# Nanobody substitutions against an AMP-binding enzyme domain

The target is an AMP-binding enzyme C-terminal domain-containing protein.

Target sequence: MAPAELEALLLTHPAITDAAVIPLPDEEAGQIPKAFVVTDGPITPEQVSQFVADHVAPYKKVRAVEIIDEIPKAPSGKILRRVLIDRERSAAAAR

Starting nanobody, numbered sequentially along the chain: QVQLQESGGGLVQAGGSLRLSCAASGSILSSLAVGWYRQAPGKEREQVAGILPSGSAAYADSVKGRFTISRDNDTVYLQMNSLKPEDTAVYYCAAVYYPPDDPDERTTYWGQGTQVTVSS

Predicted complex (target, then binder):
């Protein structure tokens, strides 16, 4: 599943102001998509997951959701997915 | 290079209707997710509706049942019914573009906006 398709879906939700999807390592599935969302209303990670599940085939759903204050971007506006990926790798290693 | 243009704004009495249109140069909107946003004076911009290339749509609670987002080829519409003075704002369409060879260069293209004014 390409991250772009999931990101575009997330961005259609009025409570989600920005989004990024990265692959996250998983012991059982190998990789799962994790969504990072910036919100401007009362929405939970569970509600974000449900919104995606309601709009995609089951194998395309996001498997983890985190609400963050902002999506890391270069001054050009380019999304810095590597920052999110490295953060997740560092968190996993630090256990 | 994508340029978006909104049209259909204007002055309308409460309870009335307007239909906004969003078109892009190069006939590319049919493949992009598109959103309608609005910004009232002194307020932050908010999304009111979004639509995928598939036609799947989502709405803010404040407009659900009154606004309908739709698409037809390379034009995206916002049908606004039962308008209220609180709907007064500049309305923008925006499209999310992913370059095929560098999806991290995701770009949101914005139109210049069209004024909608709802008088009591």
């Amino acid at each position: 599943m390409a991250p772009a398709e999931l990101e575009a879906l997330l961005l259609t939700h009025p409570a989600i102001t920005d989004a990024a999807v990265i692959p996250l390592p998983d012991e059982e599935a190998g990789q799962i998509p994790k969504a990072f969302v910036v919100t401007d209303g009362p929405i939970t990670p569970e509600q974000v997951s449900q919104f995606v599940a309601d709009h995609v085939a089951p194998y395309k759903k996001v498997r983890a959701v985190e609400i963050i204050d902002e999506i890391p971007k270069a001054p050009s506006g380019k999304i810095l997915r590597r920052v999110l990926i490295d953060r997740e790798r560092s968190a996993a290693a630090a256990r | 290079q994508v340029q978006l243009q909104e049209s259909g704004g204007g002055l309308v009495q409460a309870g009335g209707s307007l239909r906004l249109s969003c078109a892009a140069s190069g006939s590319i909107l049919s493949s992009l997710a598109v959103g309608w946003y609005r910004q009232a004076p002194g307020k932050e911009r908010e999304q009111v509706a979004g639509i995928l290339p598939s036609g799947s749509a989502a709405y803010a609670d404040s407009v659900k049942g009154r606004f309908t987002i739709s698409r037809d080829n390379d034009t995206v519409y916002l049908q606004m019914n039962s308008l209220k003075p609180e709907d007064t704002a500049v309305y923008y369409c925006a499209a999310v573009y992913y370059p095929p060879d560098d999806p991290d260069e995701r770009t949101t293209y914005w139109g210049q906006g069209t004024q909608v004014t709802v008088s009591s």

Every structure and binding outcome described here is a computational prediction, not a measurement.

## Y98->G and R106->Q

Both residues lie in CDR3 of the starting nanobody, the first parent. Y98 rests against target A4 and E7 and hydrogen-bonds to E7. R106 forms salt bridges with target E7 and D18, lies against L11 and I79, and hydrogen-bonds to the A19 backbone, despite the like charge of K73 nearby.

The modelled interface deteriorates sharply, and no reliable pose emerges. Losing both the ring and the positive charge probably leaves target E7 without good partners.

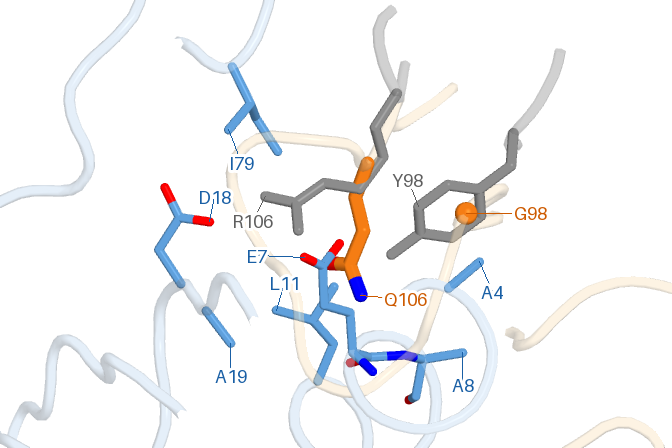
Y98->G and R106->Q laid onto the parent's pose near target A4, E7 and D18, with old side chains gray, new ones orange and target residues blue. The close-ups each come from a single predicted structure, whose polar contacts are dashed; only those that persist from model to model count as bonds in the text.

## A33->W, V96->Y and R106->K

A33 in CDR1 touches target A8, V96 in CDR3 touches target L11, and R106 bridges target E7 and D18. The combination is predicted to be severely damaging, leaving no dependable placement. Large rings may crowd the target helix, and lysine offers fewer hydrogen bonds than arginine.

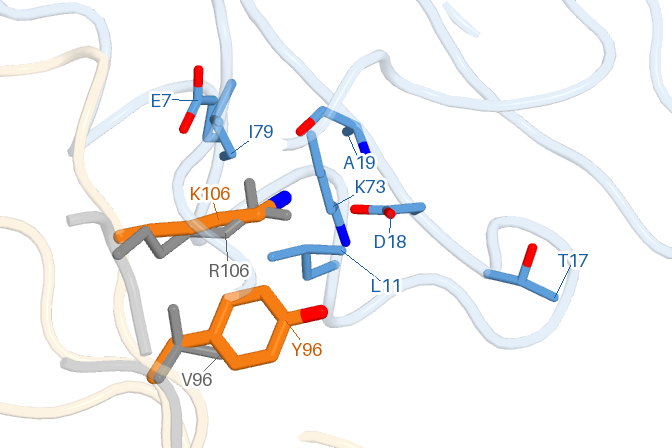
R106->K and V96->Y laid onto the parent's pose near target E7, L11 and D18.

## A33->F, L52->V and D104->Q

A33 meets target A8, while L52 in CDR2 covers target A8, L9 and T12. D104 in CDR3 contacts target K78, pairs backbones with I79 and forms a salt bridge with R81.

The modelled interface deteriorates greatly, with no trustworthy pose. Crowding at 33, shorter reach at 52 or lost charge at 104 could each contribute.

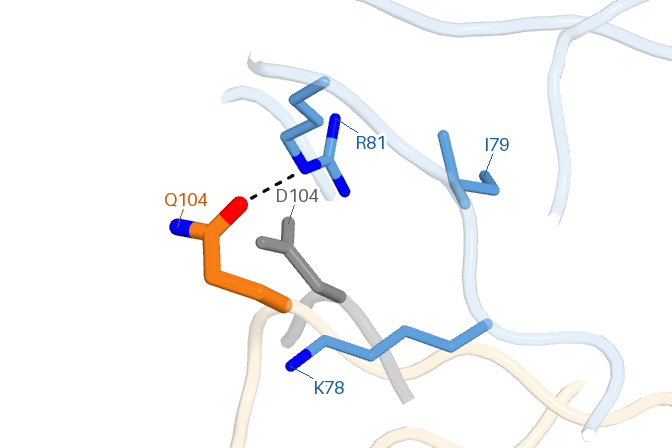
D104->Q beside target K78, I79 and R81.

## G50->S and Y98->D

G50 in CDR2 only grazes target T12, while Y98 engages target A4 and E7. This pair is predicted to be highly damaging, and its placement is uncertain. Aspartate removes the ring and may repel target E7, although the serine could also matter.

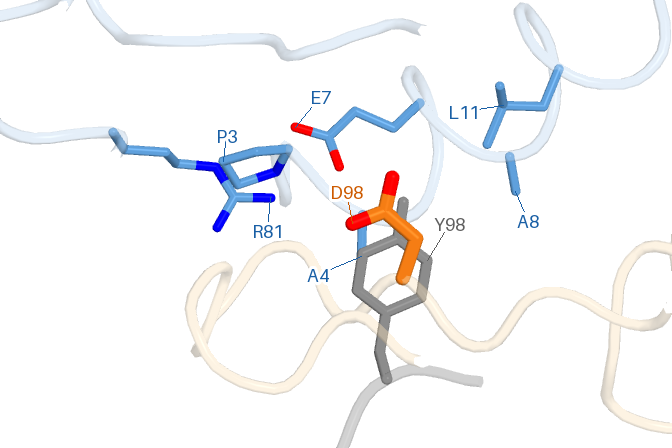
Y98->D laid onto the parent's pose near target A4, E7 and R81.

## Y59->L and E105->G

Y59 in CDR2 brushes target P14, and E105 in CDR3 brushes target K78. The modelled interface improves, and this variant becomes the parent.

Both new residues remain peripheral, and binder A33 loses contact with target A8, so the contacts do not explain the gain. Glycine might let CDR3 settle more easily, but neither substitution is isolated.

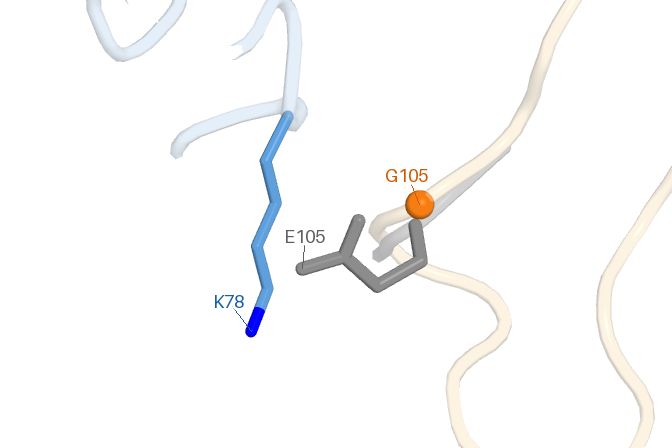
E105->G beside target K78.

## P103->E and R106->K

In this parent, P103 of CDR3 hardly reaches target R81, while R106 still bridges target E7 and D18. The modelled interface deteriorates drastically and yields no reliable pose. Lysine may fail to reproduce arginine's network, or removing proline may loosen the loop.

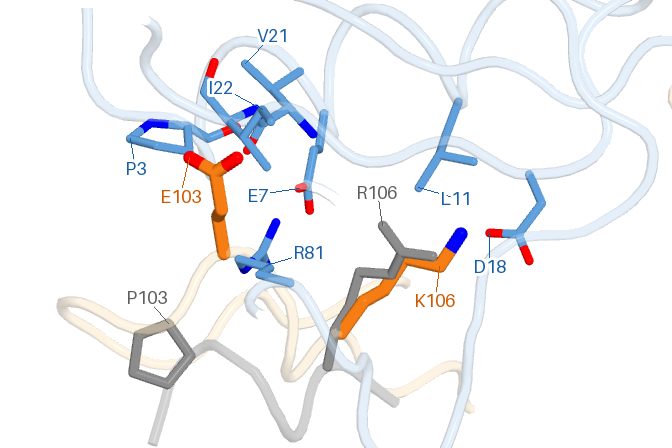
R106->K and P103->E laid onto the parent's pose near target E7, D18 and R81.

## I51->M and D102->L

I51 in CDR2 makes slight contact with target T12, and D102 in CDR3 forms a salt bridge with target K78. Together the substitutions are predicted to be very damaging, and no convincing complex forms. Leucine cannot pair with lysine's charge, which makes it the likelier cause.

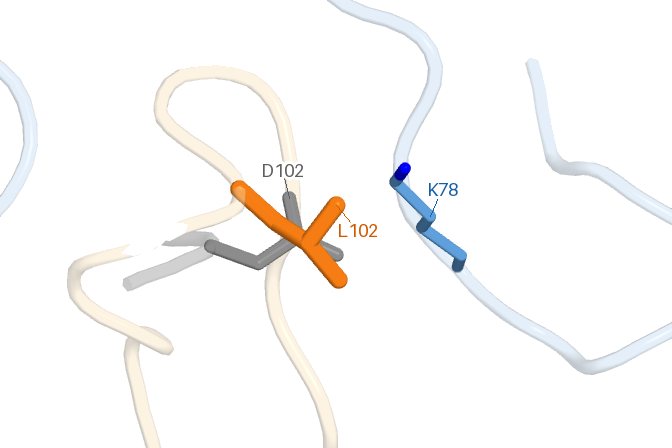
D102->L beside target K78.

## L59->Y and Y98->A

L59, here returned to tyrosine, skims target P14. Y98 touches target A4 and hydrogen-bonds to E7. The modelled interface deteriorates severely, and the pose is unresolved. Since the starting design docks with Y59, suspicion falls mainly on the loss of Y98.

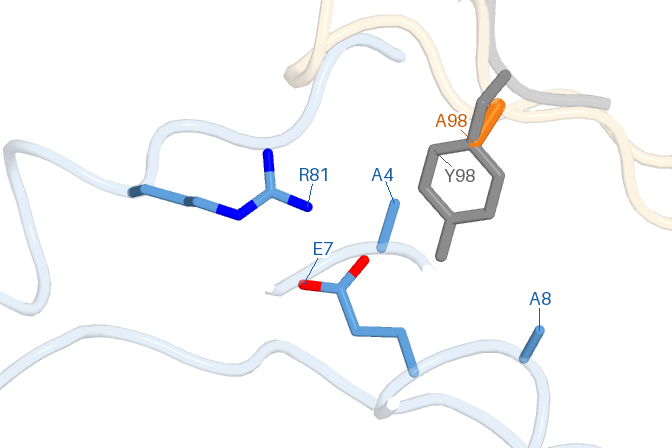
Y98->A beside target A4, E7 and A8.

## S31->P, L52->I and P103->E

S31 in CDR1 has no consistent target contact, L52 covers target A8, L9 and T12, and P103 grazes target R81. The set is predicted to be advantageous and becomes the new parent, retaining L59 and G105.

P31 makes no lasting contact either. I52 keeps target A8 and L9 but releases T12, and E103 makes a backbone hydrogen bond with target R81. Binder L32, A33 and S56 gain contacts with target A4, A8 and H55 respectively, while D104 loses target K78. The loops may sit better overall, though no single substitution can be credited.

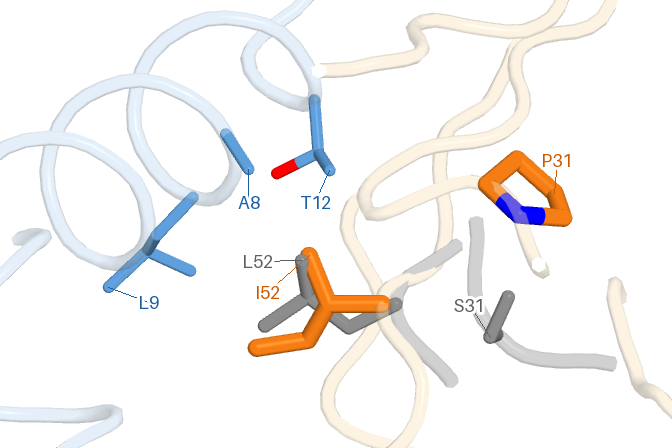
L52->I and S31->P, with target A8, L9 and T12.

## I52->L, V96->I and R106->K

I52 lies against target A8 and L9, V96 against target L11, and R106 between target E7 and D18. Conservative as these substitutions look, the modelled interface deteriorates sharply and lacks a credible pose. Leucine served at 52 in earlier parents, pointing toward the CDR3 changes.

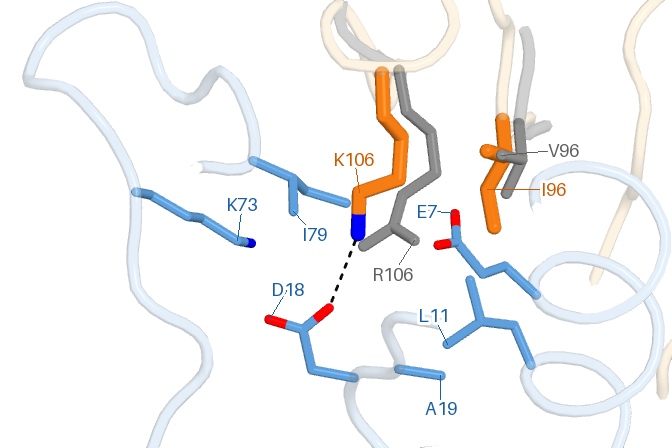
R106->K and V96->I near target E7, L11 and D18.

## I52->A, Y98->L and R106->K

I52 contacts target A8 and L9, while Y98 and R106 both engage target E7. The variant is predicted to be severely damaging, with no settled placement. It plausibly sacrifices hydrophobic contact and polar bonding along the same target helix.

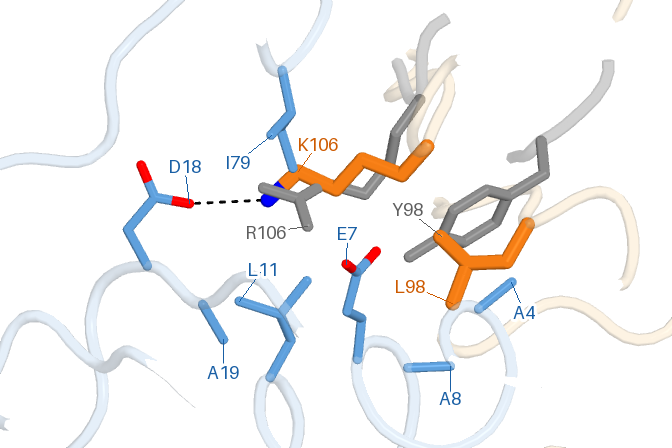
R106->K and Y98->L near target A4, E7 and D18.

## V96->I and R106->K

V96 touches target L11, and R106 reaches target E7, L11, D18, A19 and I79. The modelled interface deteriorates greatly.

I96 retains target L11. K106 keeps the salt bridge to target D18 and remains near the like-charged K73, but loses E7, L11, A19 and I79. Although the substitution is not isolated, this suggests that charge alone is insufficient: arginine's long side chain and flat guanidinium group can serve several partners at once.

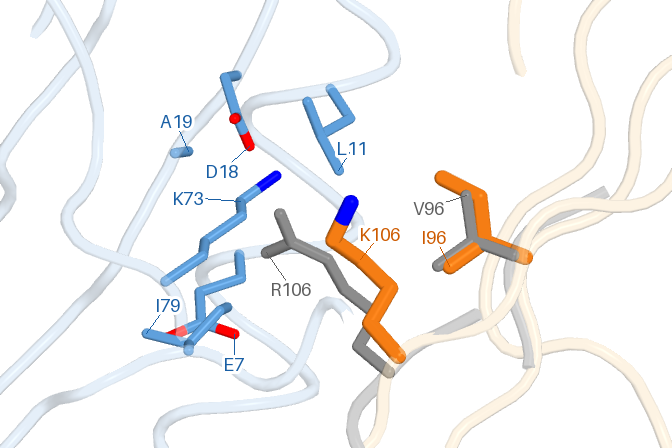
R106->K and V96->I near target E7, D18, A19 and I79.

## L32->I, L59->Q and D104->E

L32 in CDR1 touches target A4, and L59 brushes target P14. D104 contacts target I79 and R81, pairing backbones with the former and charges with the latter. These changes are predicted to be highly damaging.

I32 shifts to target A8, and Q59 stays peripheral. E104 keeps the backbone bond and adds contact with target K78, but loses the R81 salt bridge, while binder Y98 gains a hydrogen bond to that arginine. Glutamate may be too long to position its charge well.

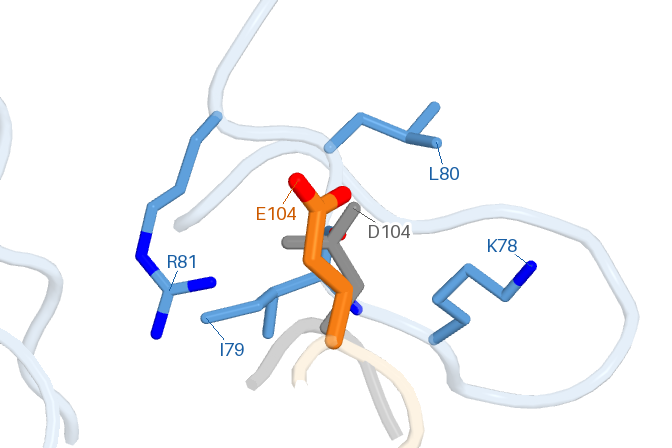
D104->E beside target K78, I79 and R81.

## Y98->F, D102->S and D104->E

Y98 hydrogen-bonds to target E7, D102 pairs with target K78, and D104 binds target I79 and R81. A large deterioration of the modelled interface follows.

F98 still touches target A4 but lacks the hydroxyl that bonds to E7. S102 scarcely reaches target K78, and E104 keeps only a backbone hydrogen bond with target R81. Binder A58 gains target T12, and S56 loses target H55. The combined polar losses probably account for the decline.

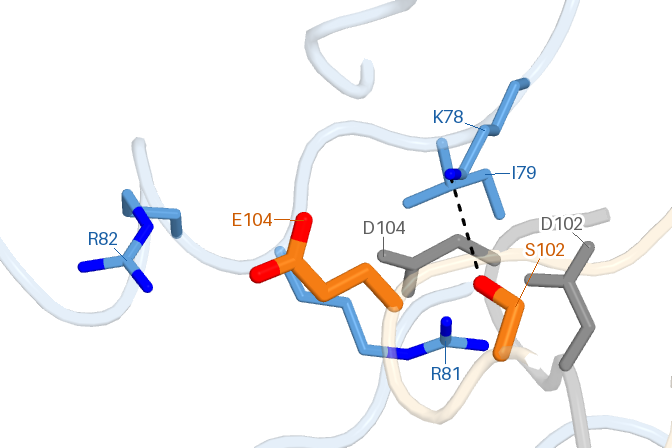
D104->E and D102->S beside target K78, I79 and R81.

## L59->F and Y98->S

L59 grazes target P14, and Y98 engages target A4 and E7. The pair is predicted to be damaging, though less so than the preceding variant.

F59 remains marginal, and S98 only brushes target A4, apparently too short to reach E7. Binder L32, Q47 and R106 add close contact with target A8, T12 and E7 respectively. However, V96 and R106 both leave target L11, and S56 leaves target H55, suggesting a less snug fit.

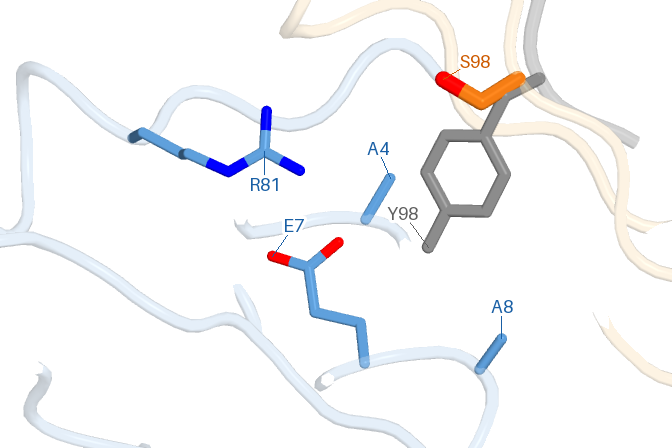
Y98->S beside target A4, E7 and A8.

## S56->Y, A58->P and Y98->E

In CDR2, S56 touches target H55 and A58 touches target F51, while Y98 bonds to target E7. The modelled interface deteriorates steeply.

Y56 spreads over target L9, F51 and H55, hydrogen-bonding to H55. P58 moves to target T12, and E98 keeps target A4 but trades the E7 bond for a salt bridge with R81. Meanwhile binder Q47 loses its bond to target T12, V96 loses target L11, and D104 loses its backbone pairing with target I79. New contacts seem unable to compensate for disturbing established ones.

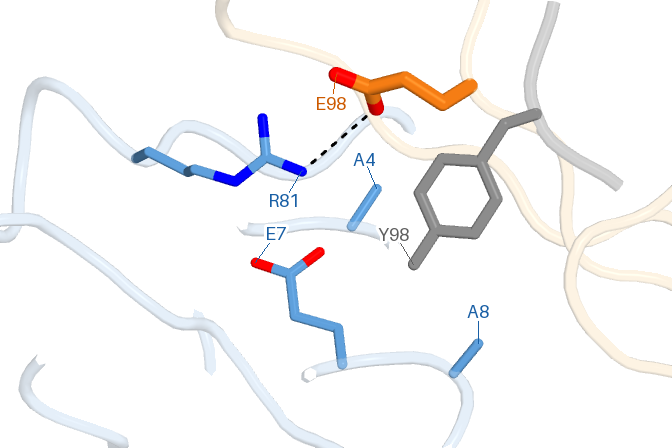
Y98->E beside target A4, E7 and R81.

## L32->T and I51->L

L32 rests on target A4, and I51 skims target T12. These substitutions are predicted to be damaging.

T32 contacts target A8 instead, L51 remains marginal, and binder A58 gains target T12. Like isoleucine earlier, threonine branches close to the backbone and gives up target A4, so leucine's shape may matter at 32.

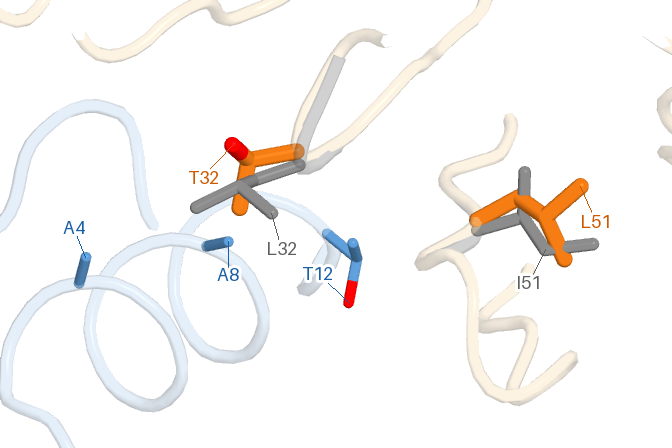
L32->T and I51->L near target A4, A8 and T12.

## I52->T, L59->E and D104->Y

I52 covers target A8 and L9, L59 brushes target P14, and D104 engages target I79 and R81. The modelled interface deteriorates heavily.

T52 retains only target L9, and E59 stays peripheral. Y104 preserves the backbone bond to target I79 but loses the packing and the R81 salt bridge. Backbone pairing alone appears insufficient, although reduced hydrophobic contact at 52 may share the blame.

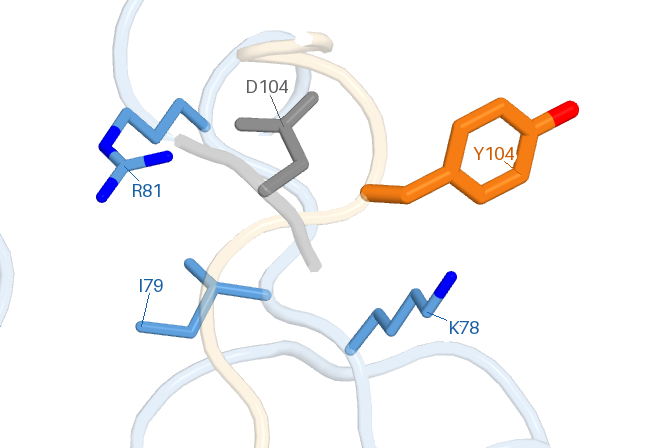
D104->Y beside target K78, I79 and R81.

## I52->M and G105->D

I52 contacts target A8 and L9, and G105 grazes target K78. The pair is predicted to be tolerated, with essentially no change, so the parent stays.

M52 keeps both contacts and adds target T12, while D105 remains marginal. Binder D104 regains target K78, and S56 loses target H55. Methionine seems to suit this largely hydrophobic patch, and glycine appears dispensable at 105.

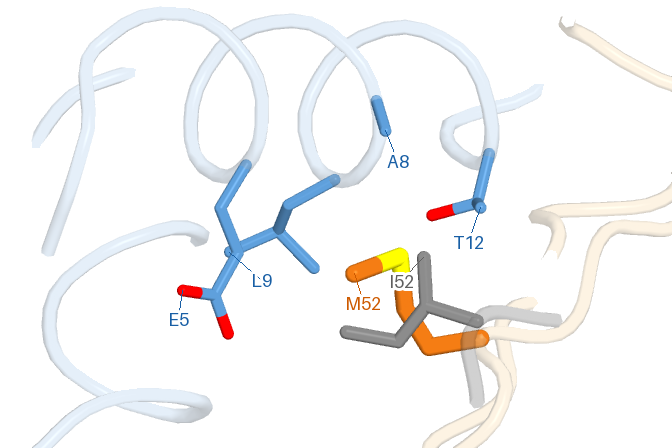
I52->M beside target A8, L9 and T12.

## The final design and the target's preferences

The best design carries S31->P, L52->I, Y59->L, P103->E and E105->G. Its predicted binding is far better than that of the starting nanobody, with moderate confidence in the modelled interface.

Final sequence: QVQLQESGGGLVQAGGSLRLSCAASGSILSPLAVGWYRQAPGKEREQVAGIIPSGSAALADSVKGRFTISRDNDTVYLQMNSLKPEDTAVYYCAAVYYPPDDEDGRTTYWGQGTQVTVSS

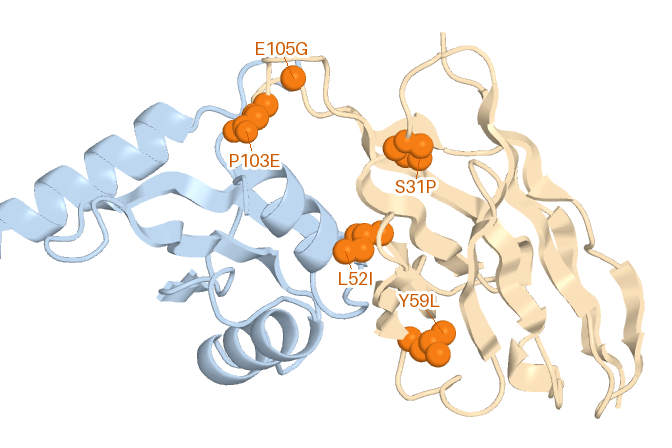
The final complex, with the target pale blue, the binder pale orange and side chains that differ from the start as orange spheres.

Because substitutions always came in groups, preferences at individual positions are inferences. The predictions favor a CDR3 that matches the target's charges in both sign and reach. That means arginine at 106 for target E7 and D18, tyrosine at 98 for target A4 and E7, aspartate at 102 for target K78, and aspartate at 104 for target R81, with its backbone paired to I79.

Along the target helix from A4 to T12, they favor modest hydrophobic side chains: binder L32, A33 and V96, with isoleucine or a similar residue, such as methionine, at 52. Binder S56, A57 and A58 meet target H55 and F51, while framework Q47 and A60 lie against target P14, with Q47 also bonding to the backbone of L11 and T12.

The predictions disfavor variants with large rings at 33 or 96, shortened side chains at 52, or any tested replacement at 98, 102, 104 or 106, even a conservative one. The favored designs keep those polar anchors and vary the residues around them.